Mutating an antibody Fv against a Sulfurimonas nucleotidyltransferase domain protein

The target was a nucleotidyltransferase domain-containing protein from Sulfurimonas, with this sequence: MFCYNKQMINVLQTFFKKYNFDFVLLFGSAVTQTMHEMSDIDIGIFTKDTISLKDLGYISAMLENKLNKRVDISLLRDLEKKDPNFVFSILENHQLITLQDETSYIDFKTKAQLSYLDHKELIETNLKGLKNRIENGNFARRNYA

The binder was an antibody Fv, which began as: VH: QVQLVQSGAEVKKPGSSVKVSCKASGGTLSNSAISWVRQAPGQGLEWMGWIIAKLGMTNYAQKFQGRVIITADESSNTAYMELNSLKSEDTAVYYCAKKQKKKANPISPPPPKDSMIWGQGTMVTVSS VL: DIVLTQTPLSLPVSLGDQASISCRSSQSPVNGDVVSYFHWYLQKPGQSPKLLIYKTDFRASGVPDRFSGSGSGTDFTLKISRVEAEDLGVYFCSQTTGLSPWTFGAGTKLELK

Structure prediction before any mutation:
Amino acid sequence: MFCYNKQMINVLQTFFKKYNFDFVLLFGSAVTQTMHEMSDIDIGIFTKDTISLKDLGYISAMLENKLNKRVDISLLRDLEKKDPNFVFSILENHQLITLQDETSYIDFKTKAQLSYLDHKELIETNLKGLKNRIENGNFARRNYA
Amino acid sequence: QVQLVQSGAEVKKPGSSVKVSCKASGGTLSNSAISWVRQAPGQGLEWMGWIIAKLGMTNYAQKFQGRVIITADESSNTAYMELNSLKSEDTAVYYCAKKQKKKANPISPPPPKDSMIWGQGTMVTVSS
Amino acid sequence: DIVLTQTPLSLPVSLGDQASISCRSSQSPVNGDVVSYFHWYLQKPGQSPKLLIYKTDFRASGVPDRFSGSGSGTDFTLKISRVEAEDLGVYFCSQTTGLSPWTFGAGTKLELK
Repeated sequence: MFCYNKQMINVLQTFFKKYNFDFVLLFGSAVTQTMHEMSDIDIGIFTKDTISLKDLGYISAMLENKLNKRVDISLLRDLEKKDPNFVFSILENHQLITLQDETSYIDFKTKAQLSYLDHKELIETNLKGLKNRIENGNFARRNYA
Repeated sequence: QVQLVQSGAEVKKPGSSVKVSCKASGGTLSNSAISWVRQAPGQGLEWMGWIIAKLGMTNYAQKFQGRVIITADESSNTAYMELNSLKSEDTAVYYCAKKQKKKANPISPPPPKDSMIWGQGTMVTVSS
Repeated sequence: DIVLTQTPLSLPVSLGDQASISCRSSQSPVNGDVVSYFHWYLQKPGQSPKLLIYKTDFRASGVPDRFSGSGSGTDFTLKISRVEAEDLGVYFCSQTTGLSPWTFGAGTKLELK
């Protein structure tokens, strides 16, 4: 099991080094060393260019054949706008597979952090408001009387 | 083609500073890291640091931390390297360098070939 | 800090010979934000270095197929199948570790016997 992750990373690095993606990430159970026989391999791809679903399917199929496991590919461009919690979880625990554009990677991490902090701040503000209403009795005064 | 043209040779006294410029033509500096590398006479190459102008970020080699300042002016498409508190061992040719990527389909095999574009070098001599 | 050790430092050859230059890195890539790439450069007297091989085994634009690169982990090799006069000069290996320092080997001077 432990040697499997090192061999898998080498296969991924060899496979992706021939492509021109800005960077490629491995995340999920493969990074946290909790991978099981039924676990998916989670890959994040960042590219500034358009990539078709047909091409993504081809890449996924090629990798599944080489690794004998399911491969889930997530496109990272603008993901912080759609799902800030998901992208932040990727940021916290990932392994770089390729890095061809350092600017794109730094920008991705910065946007993921800022988007997460904006989301977290909104939640904290709402919680403070609720706490004030409870402590000042406003919540209790709202009744059926 | 992108070209990097550096400022001319300089002769400096110990304890002084030098500021070398690196101007890009035929392309922009803003989209990739601009690195500074030096080569003392008869010696190998030594990385000094880089700047990514788009992000306003720099990274300096530990050896030069506190003595080197790398900046960029996007409007003039020029990067600068300033080395302070010069010593005789700072006598070297100073190069700027950047990646030049050709436009390529991200999934086309074989992978696109990267270019590394170097400036012509700037000789800085530090002597009493 | 990463150290790249090149061998040999001087490589005398006759034209038409095969040549082989080795580069060993002091550190493997680490997890996370670090990715290690090996490149080879050729520097002729009075010139800036020119990229020859990138990412271990890809030839840069205009580089003849008599040049080949190989390696993995910490050990990397540049081979020239038939040395020509234009190939003479100093060869440097280099390593970038993603956003970290750009490290160079000490150089190998390819020169005529």

Residues are numbered sequentially along each chain. The target site included a strand from Gln95 to Leu99, a helix bearing Glu102, Thr103, Tyr105, Ile106 and Lys109, and a helix-to-loop stretch from Lys17 to Phe21. All structures and binding effects were computed, not measured.

The first mutant carried light-chain V34L/V35L/Y37K, and its predicted effect was strongly negative. In the starting design, light-chain Val35 rested against target Leu96, Val34 grazed it, and Tyr37 hydrogen-bonded to the backbone of target Leu99. The mutant could not be placed reliably on the target, so its contacts offered no explanation. The starting design remained the parent sequence, the best so far and the basis for further mutations.

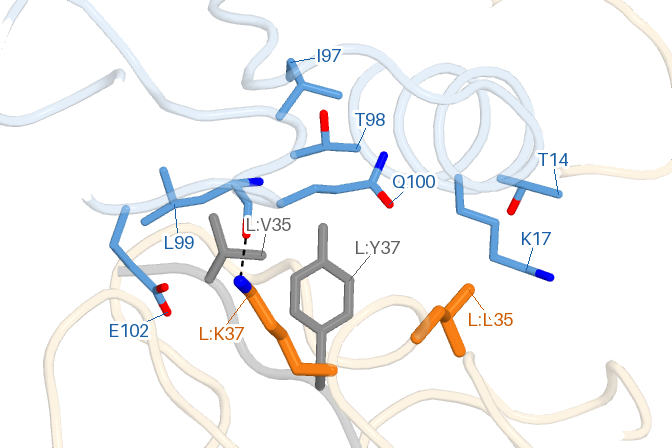
Light-chain Y37K and V35L are shown with old side chains in gray, new ones in orange and target residues, including Lys17, Leu99 and Glu102, in blue. Only one of the repeated predictions is pictured each time, with dashes for its possible hydrogen bonds; the text goes by what most predictions agree on, which may be fewer bonds.

Heavy-chain I52L with light-chain V35A/G98Y was predicted to diminish binding greatly. Heavy-chain Ile52 had lain against target Thr103 and light-chain Val35 against target Leu96, while light-chain Gly98 skimmed target Leu99 and Glu102. Alanine may have left a gap, or tyrosine may have been too bulky, but no dependable structure emerged to distinguish these possibilities.

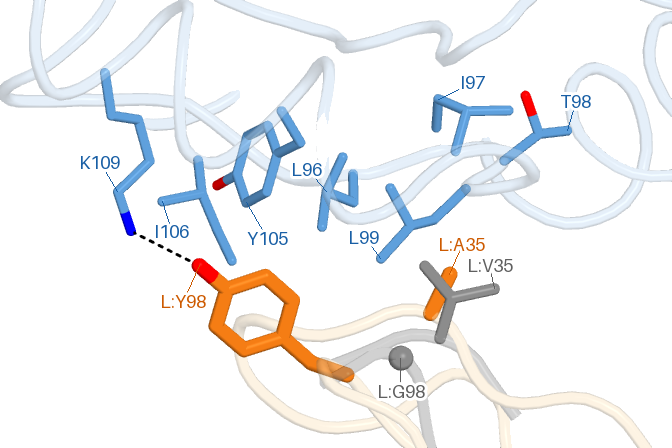
Light-chain V35A and G98Y appear with target Leu96, Leu99, Tyr105 and Ile106.

For heavy-chain L55F with light-chain Y37R/F58Y, the predicted effect was also strongly negative. Heavy-chain Leu55 had covered target Thr103 and Ile106, and light-chain Phe58 had leaned on target Lys17. The binding mode became uncertain, leaving the cause open, although light-chain Tyr37 had again given way to a positive charge.

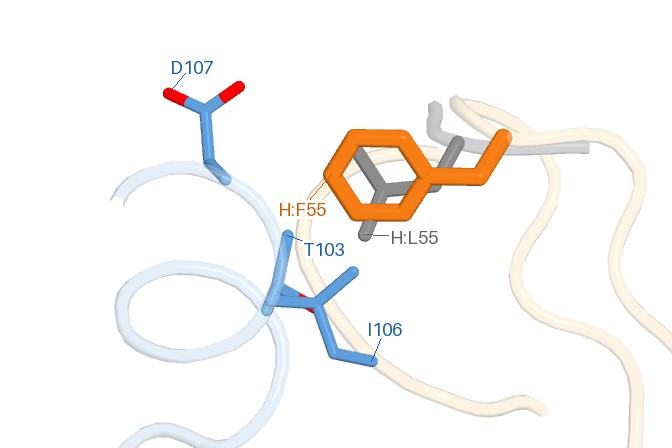
Heavy-chain L55F is shown beside target Thr103, Ile106 and Asp107.

Heavy-chain I107R/D114R, both in CDR-H3, was predicted to be very damaging. Ile107 had nestled among target Tyr19, Phe21, Ile51 and Asp55, whereas Asp114 only brushed target Gln100. That largely hydrophobic patch plausibly suited isoleucine better than arginine, though there was no trustworthy mutant complex to confirm it.

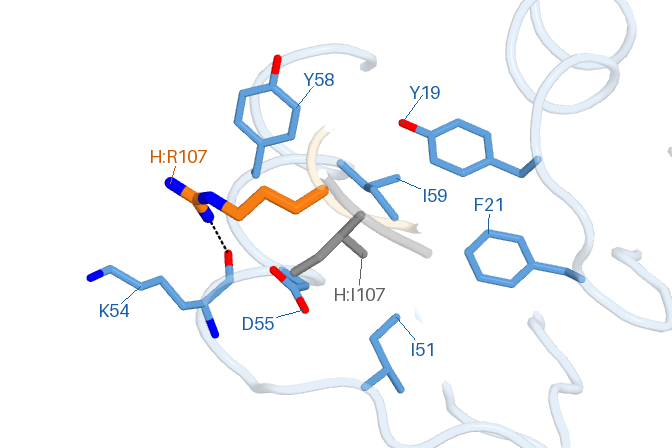
Heavy-chain I107R appears among target Tyr19, Phe21, Ile51 and Asp55.

Heavy-chain A33L/L55F with light-chain V34S was predicted to boost binding, and this mutant became the parent sequence. Heavy-chain Leu33 reached target Glu102, where alanine had made no lasting contact. Heavy-chain Phe55 kept the contacts with target Thr103 and Ile106 and extended to Asp107, although heavy-chain Ile52 lost its packing against Thr103. At light-chain position 34, a faint contact shifted from target Leu96 to Gln95. Larger hydrophobic side chains probably covered the helix more fully, but no single mutation could be credited. L55F had also appeared in a rejected mutant, showing how little a combined result says about each part.

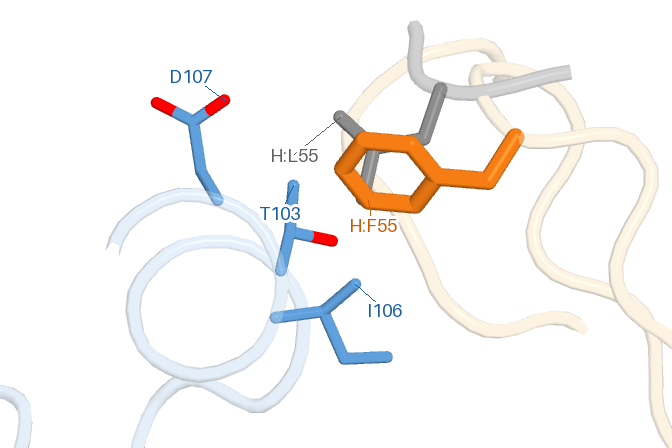
Heavy-chain L55F is drawn with target Thr103, Ile106 and Asp107.

The predicted effect of heavy-chain N31R/D114E with light-chain G32K was positive, and all three mutations were carried forward. In the parent sequence, light-chain Gly32 only grazed target Gln95. Lysine lay against target Phe2 and His94, hydrogen-bonded to the Glu92 backbone, and made a backbone-to-backbone hydrogen bond with Leu96. Its long hydrocarbon stem and polar tip seemed suited to this mixed surface. Heavy-chain Arg31 retained a backbone hydrogen bond to target Thr103 and added packing there, despite approaching the like charge of target Lys48. Heavy-chain Glu114 gave up aspartate's marginal contact with target Gln100.

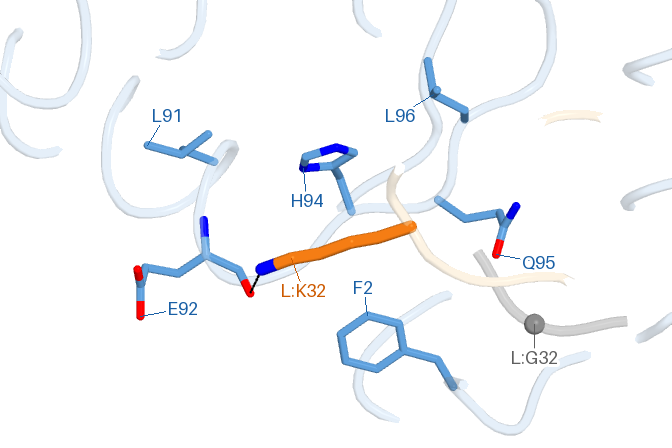
Light-chain G32K is shown near target Phe2, Glu92, His94 and Leu96, with the old binder laid onto the new pose.

Heavy-chain A104Q with light-chain Y37F was predicted to be tolerated, with no clear gain, so the parent sequence stayed. Heavy-chain Gln104 settled against target Asn20, which alanine had hardly reached. Light-chain Phe37, lacking the hydroxyl, lost the hydrogen bond to target Leu99 but packed against Lys17 and Thr98. Light-chain Lys55 and Phe58 also gained packing with target Lys17 and Lys18, respectively. These additions may have offset the missing bond.

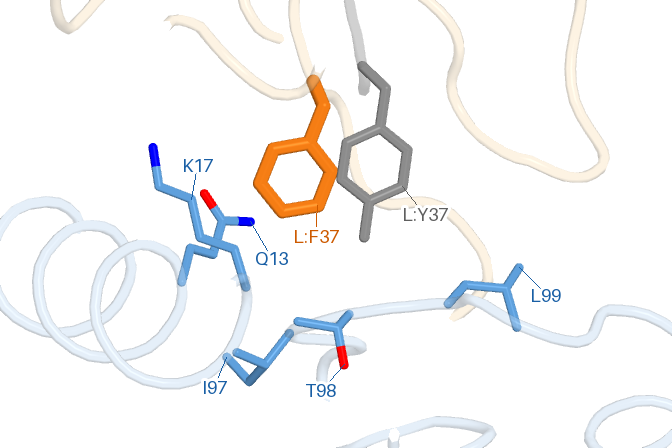
Light-chain Y37F appears with target Lys17, Thr98 and Leu99.

Heavy-chain M116E with light-chain D33E/F38Y had a roughly neutral predicted effect and was not kept. Neither heavy-chain position 116 nor light-chain position 38 engaged the target steadily, before or after. Light-chain Glu33 preserved aspartate's salt bridge with target Lys109 but lost its hydrogen bond and packing with Tyr105, suggesting that the charge pair mattered more.

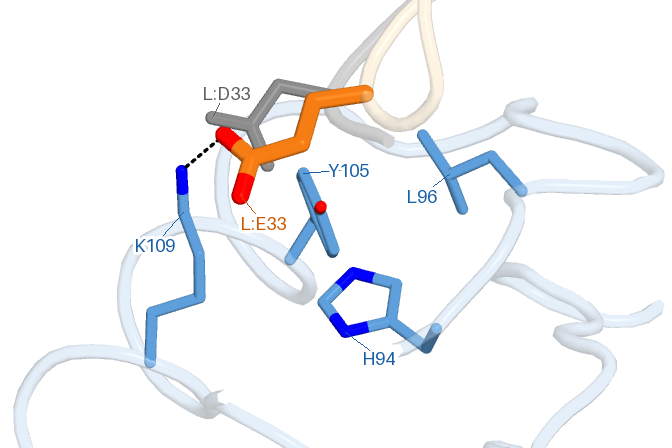
Light-chain D33E is drawn with target His94, Leu96, Tyr105 and Lys109.

Light-chain K55R/G98D was predicted to diminish binding sharply. Arg55 kept lysine's hydrogen bonds to target Lys17 and Gln100 and added packing on the latter. Asp98, however, brought a negative charge near target Glu102. Elsewhere, light-chain Lys32 lost target Glu92 and His94 while gaining a bond to Gln95, and light-chain Asp33 lost its bond to target Tyr105. Repulsion or crowding at position 98 was a plausible cause, though it was not isolated.

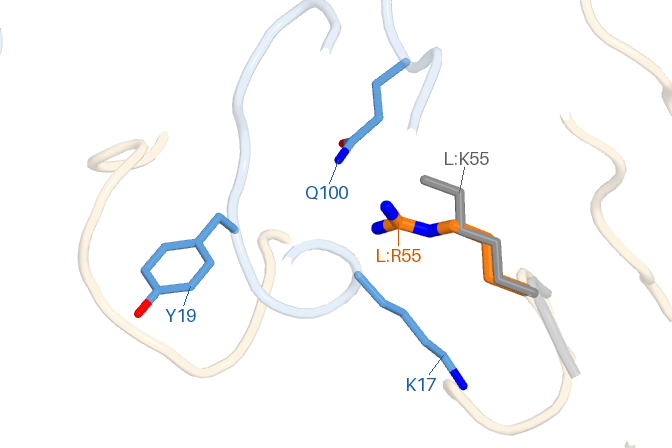
Light-chain K55R is shown with target Lys17, Tyr19 and Gln100.

Heavy-chain L33R/K101Y with light-chain G98E was predicted to be highly damaging. Locally, each mutation looked reasonable. Heavy-chain Arg33 replaced packing on target Glu102 with a salt bridge, heavy-chain Tyr101 traded a hydrogen bond to target Asn20 for one to the Gln100 backbone, and light-chain Glu98 reached target Leu96. Yet heavy-chain Lys99 lost its own bonds to Glu102 and Gln100, and light-chain Lys32 again let go of target Glu92. The new side chains may have displaced interactions that were already useful.

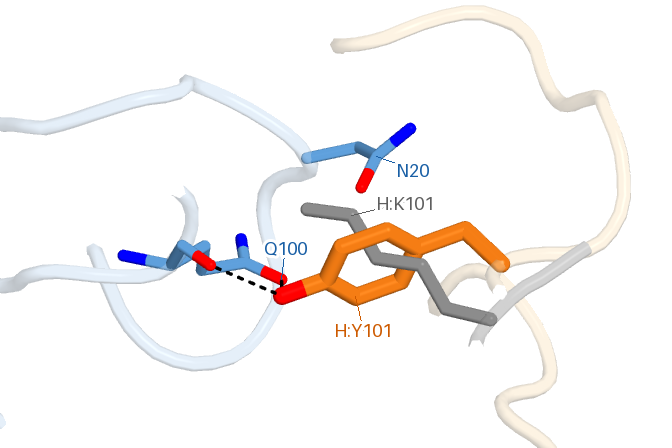
Heavy-chain K101Y appears beside target Asn20 and Gln100.

For light-chain S34L/T56R/G98A, the predicted effect was negative. Leu34 lost serine's slight contacts with target Gln95 and Leu96, and Arg56 put a positive charge beside target Lys17, which threonine had merely brushed. Ala98 pressed against target Glu102, while light-chain Lys32 lost its packing with target His94. Charge repulsion may have contributed, as may the loss of glycine's small size and backbone freedom.

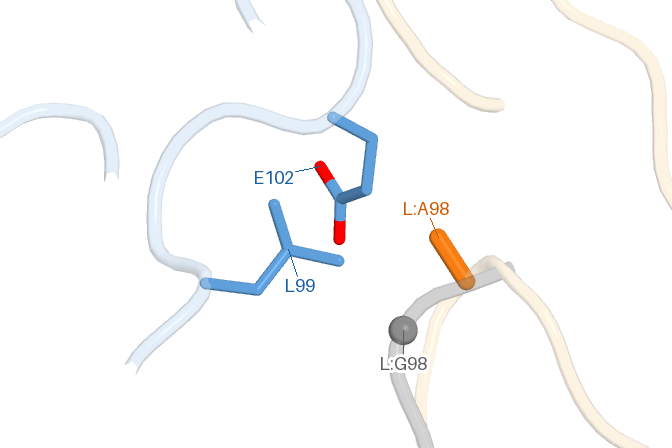
Light-chain G98A is drawn with target Leu99 and Glu102.

Heavy-chain K101T/I107F left predicted binding about unchanged and was not adopted. Thr101 lost lysine's hydrogen bond to target Asn20 and only skimmed Gln100. Phe107 kept isoleucine's contact with target Asp55 but not with Phe21. The contacts did not explain why these losses were tolerated.

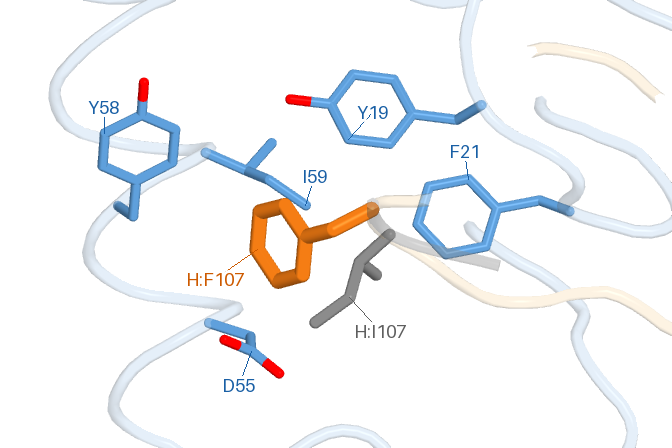
Heavy-chain I107F is shown with target Tyr19, Phe21, Asp55 and Tyr58.

Light-chain Y37K/D57N had a strongly negative predicted effect. Lys37 maintained the hydrogen bond to the target Leu99 backbone and even added a salt bridge with Glu102. However, Asn57 forfeited aspartate's salt bridge with target Lys17, and light-chain Lys32 lost target Glu92 and His94. The new charge pair apparently could not compensate. Every mutant with a positive residue at position 37 had fared badly, although always alongside other mutations.

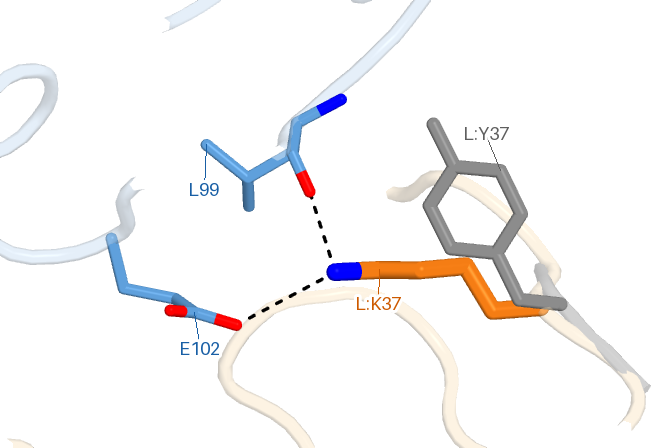
Light-chain Y37K appears with target Leu99 and Glu102, with the old binder laid onto the new pose.

Heavy-chain I52V/P109I was predicted to be advantageous and became the parent sequence. Val52 sat against target Thr103 and Ile106, which the larger isoleucine had only grazed. Ile109 reached target Lys18 and Tyr19, where proline had no stable partner. A closer fit on the helix, added hydrophobic contact from CDR-H3, or both may have outweighed the loss of packing between light-chain Lys32 and target His94.

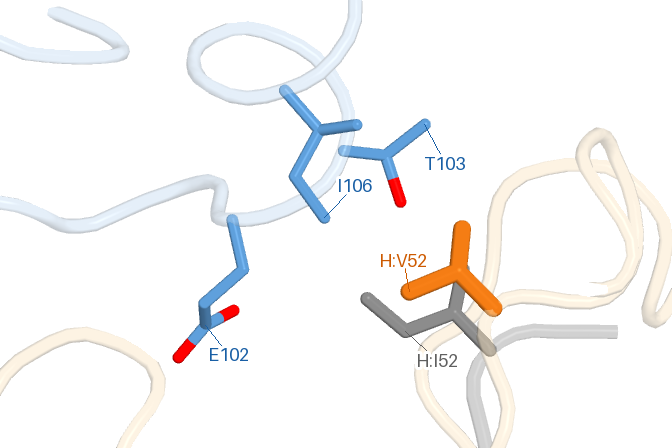
Heavy-chain I52V is drawn with target Glu102, Thr103 and Ile106.

Heavy-chain N105S with light-chain P101S was predicted to boost binding, and both mutations were kept. Neither original residue had touched the target consistently. Heavy-chain Ser105 just reached target Asn20, and light-chain Ser101 still had no steady partner. Meanwhile, heavy-chain Trp50 took over from Val52 in packing against target Ile106. Direct contacts explained little here, so the benefit may have come from altered loop shape.

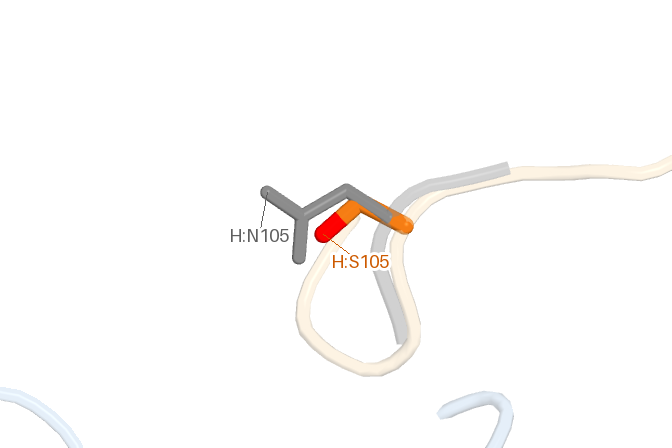
Heavy-chain N105S is shown with no target residue close enough to be drawn.

That mutant was the best overall, with a confidently modelled interface and far better predicted binding than the starting design. It carried heavy-chain N31R/A33L/I52V/L55F/N105S/P109I/D114E and light-chain G32K/V34S/P101S, giving: VH: QVQLVQSGAEVKKPGSSVKVSCKASGGTLSRSLISWVRQAPGQGLEWMGWIVAKFGMTNYAQKFQGRVIITADESSNTAYMELNSLKSEDTAVYYCAKKQKKKASPISIPPPKESMIWGQGTMVTVSS VL: DIVLTQTPLSLPVSLGDQASISCRSSQSPVNKDSVSYFHWYLQKPGQSPKLLIYKTDFRASGVPDRFSGSGSGTDFTLKISRVEAEDLGVYFCSQTTGLSSWTFGAGTKLELK

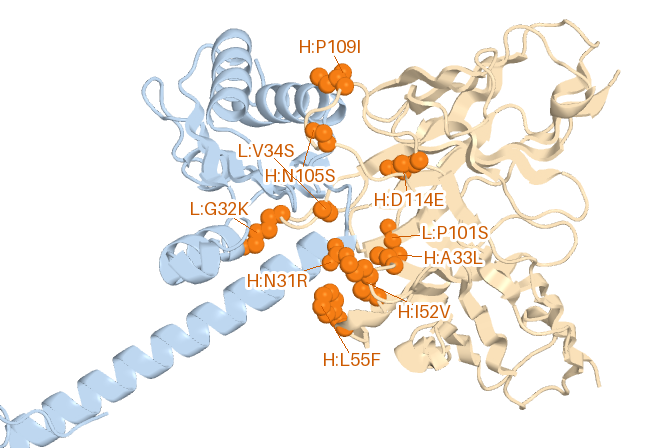
The final complex is shown with the target in pale blue, the binder in pale orange and side chains that differ from the start as orange spheres.

On the target helix around Thr103 and Ile106, the predictions favored hydrophobic cover from heavy-chain Leu33, Trp50, Val52, Phe55 and Met57 and light-chain Leu99, with hydrogen bonds from heavy-chain Arg31. Along target Lys18 to Phe21, they favored nonpolar CDR-H3 residues: Pro106, Ile107, Ile109, Pro111 and Pro112. The target strand and adjoining loop offered backbone hydrogen bonds to light-chain Lys32 and Tyr37, and packing for light-chain Val35. Salt bridges completed the interface, joining heavy-chain Lys99 to target Glu102, light-chain Asp33 to target Lys109, and light-chain Asp57 to target Lys17.

Because mutations always came in groups, the warnings are inferences. The predictions favored keeping glycine at light-chain 98, an aromatic ring at light-chain 37 and acids at light-chain 33 and 57. They disfavored positive charge at light-chain 37 or 56 or heavy-chain 107, and new salt bridges gained at the expense of existing ones.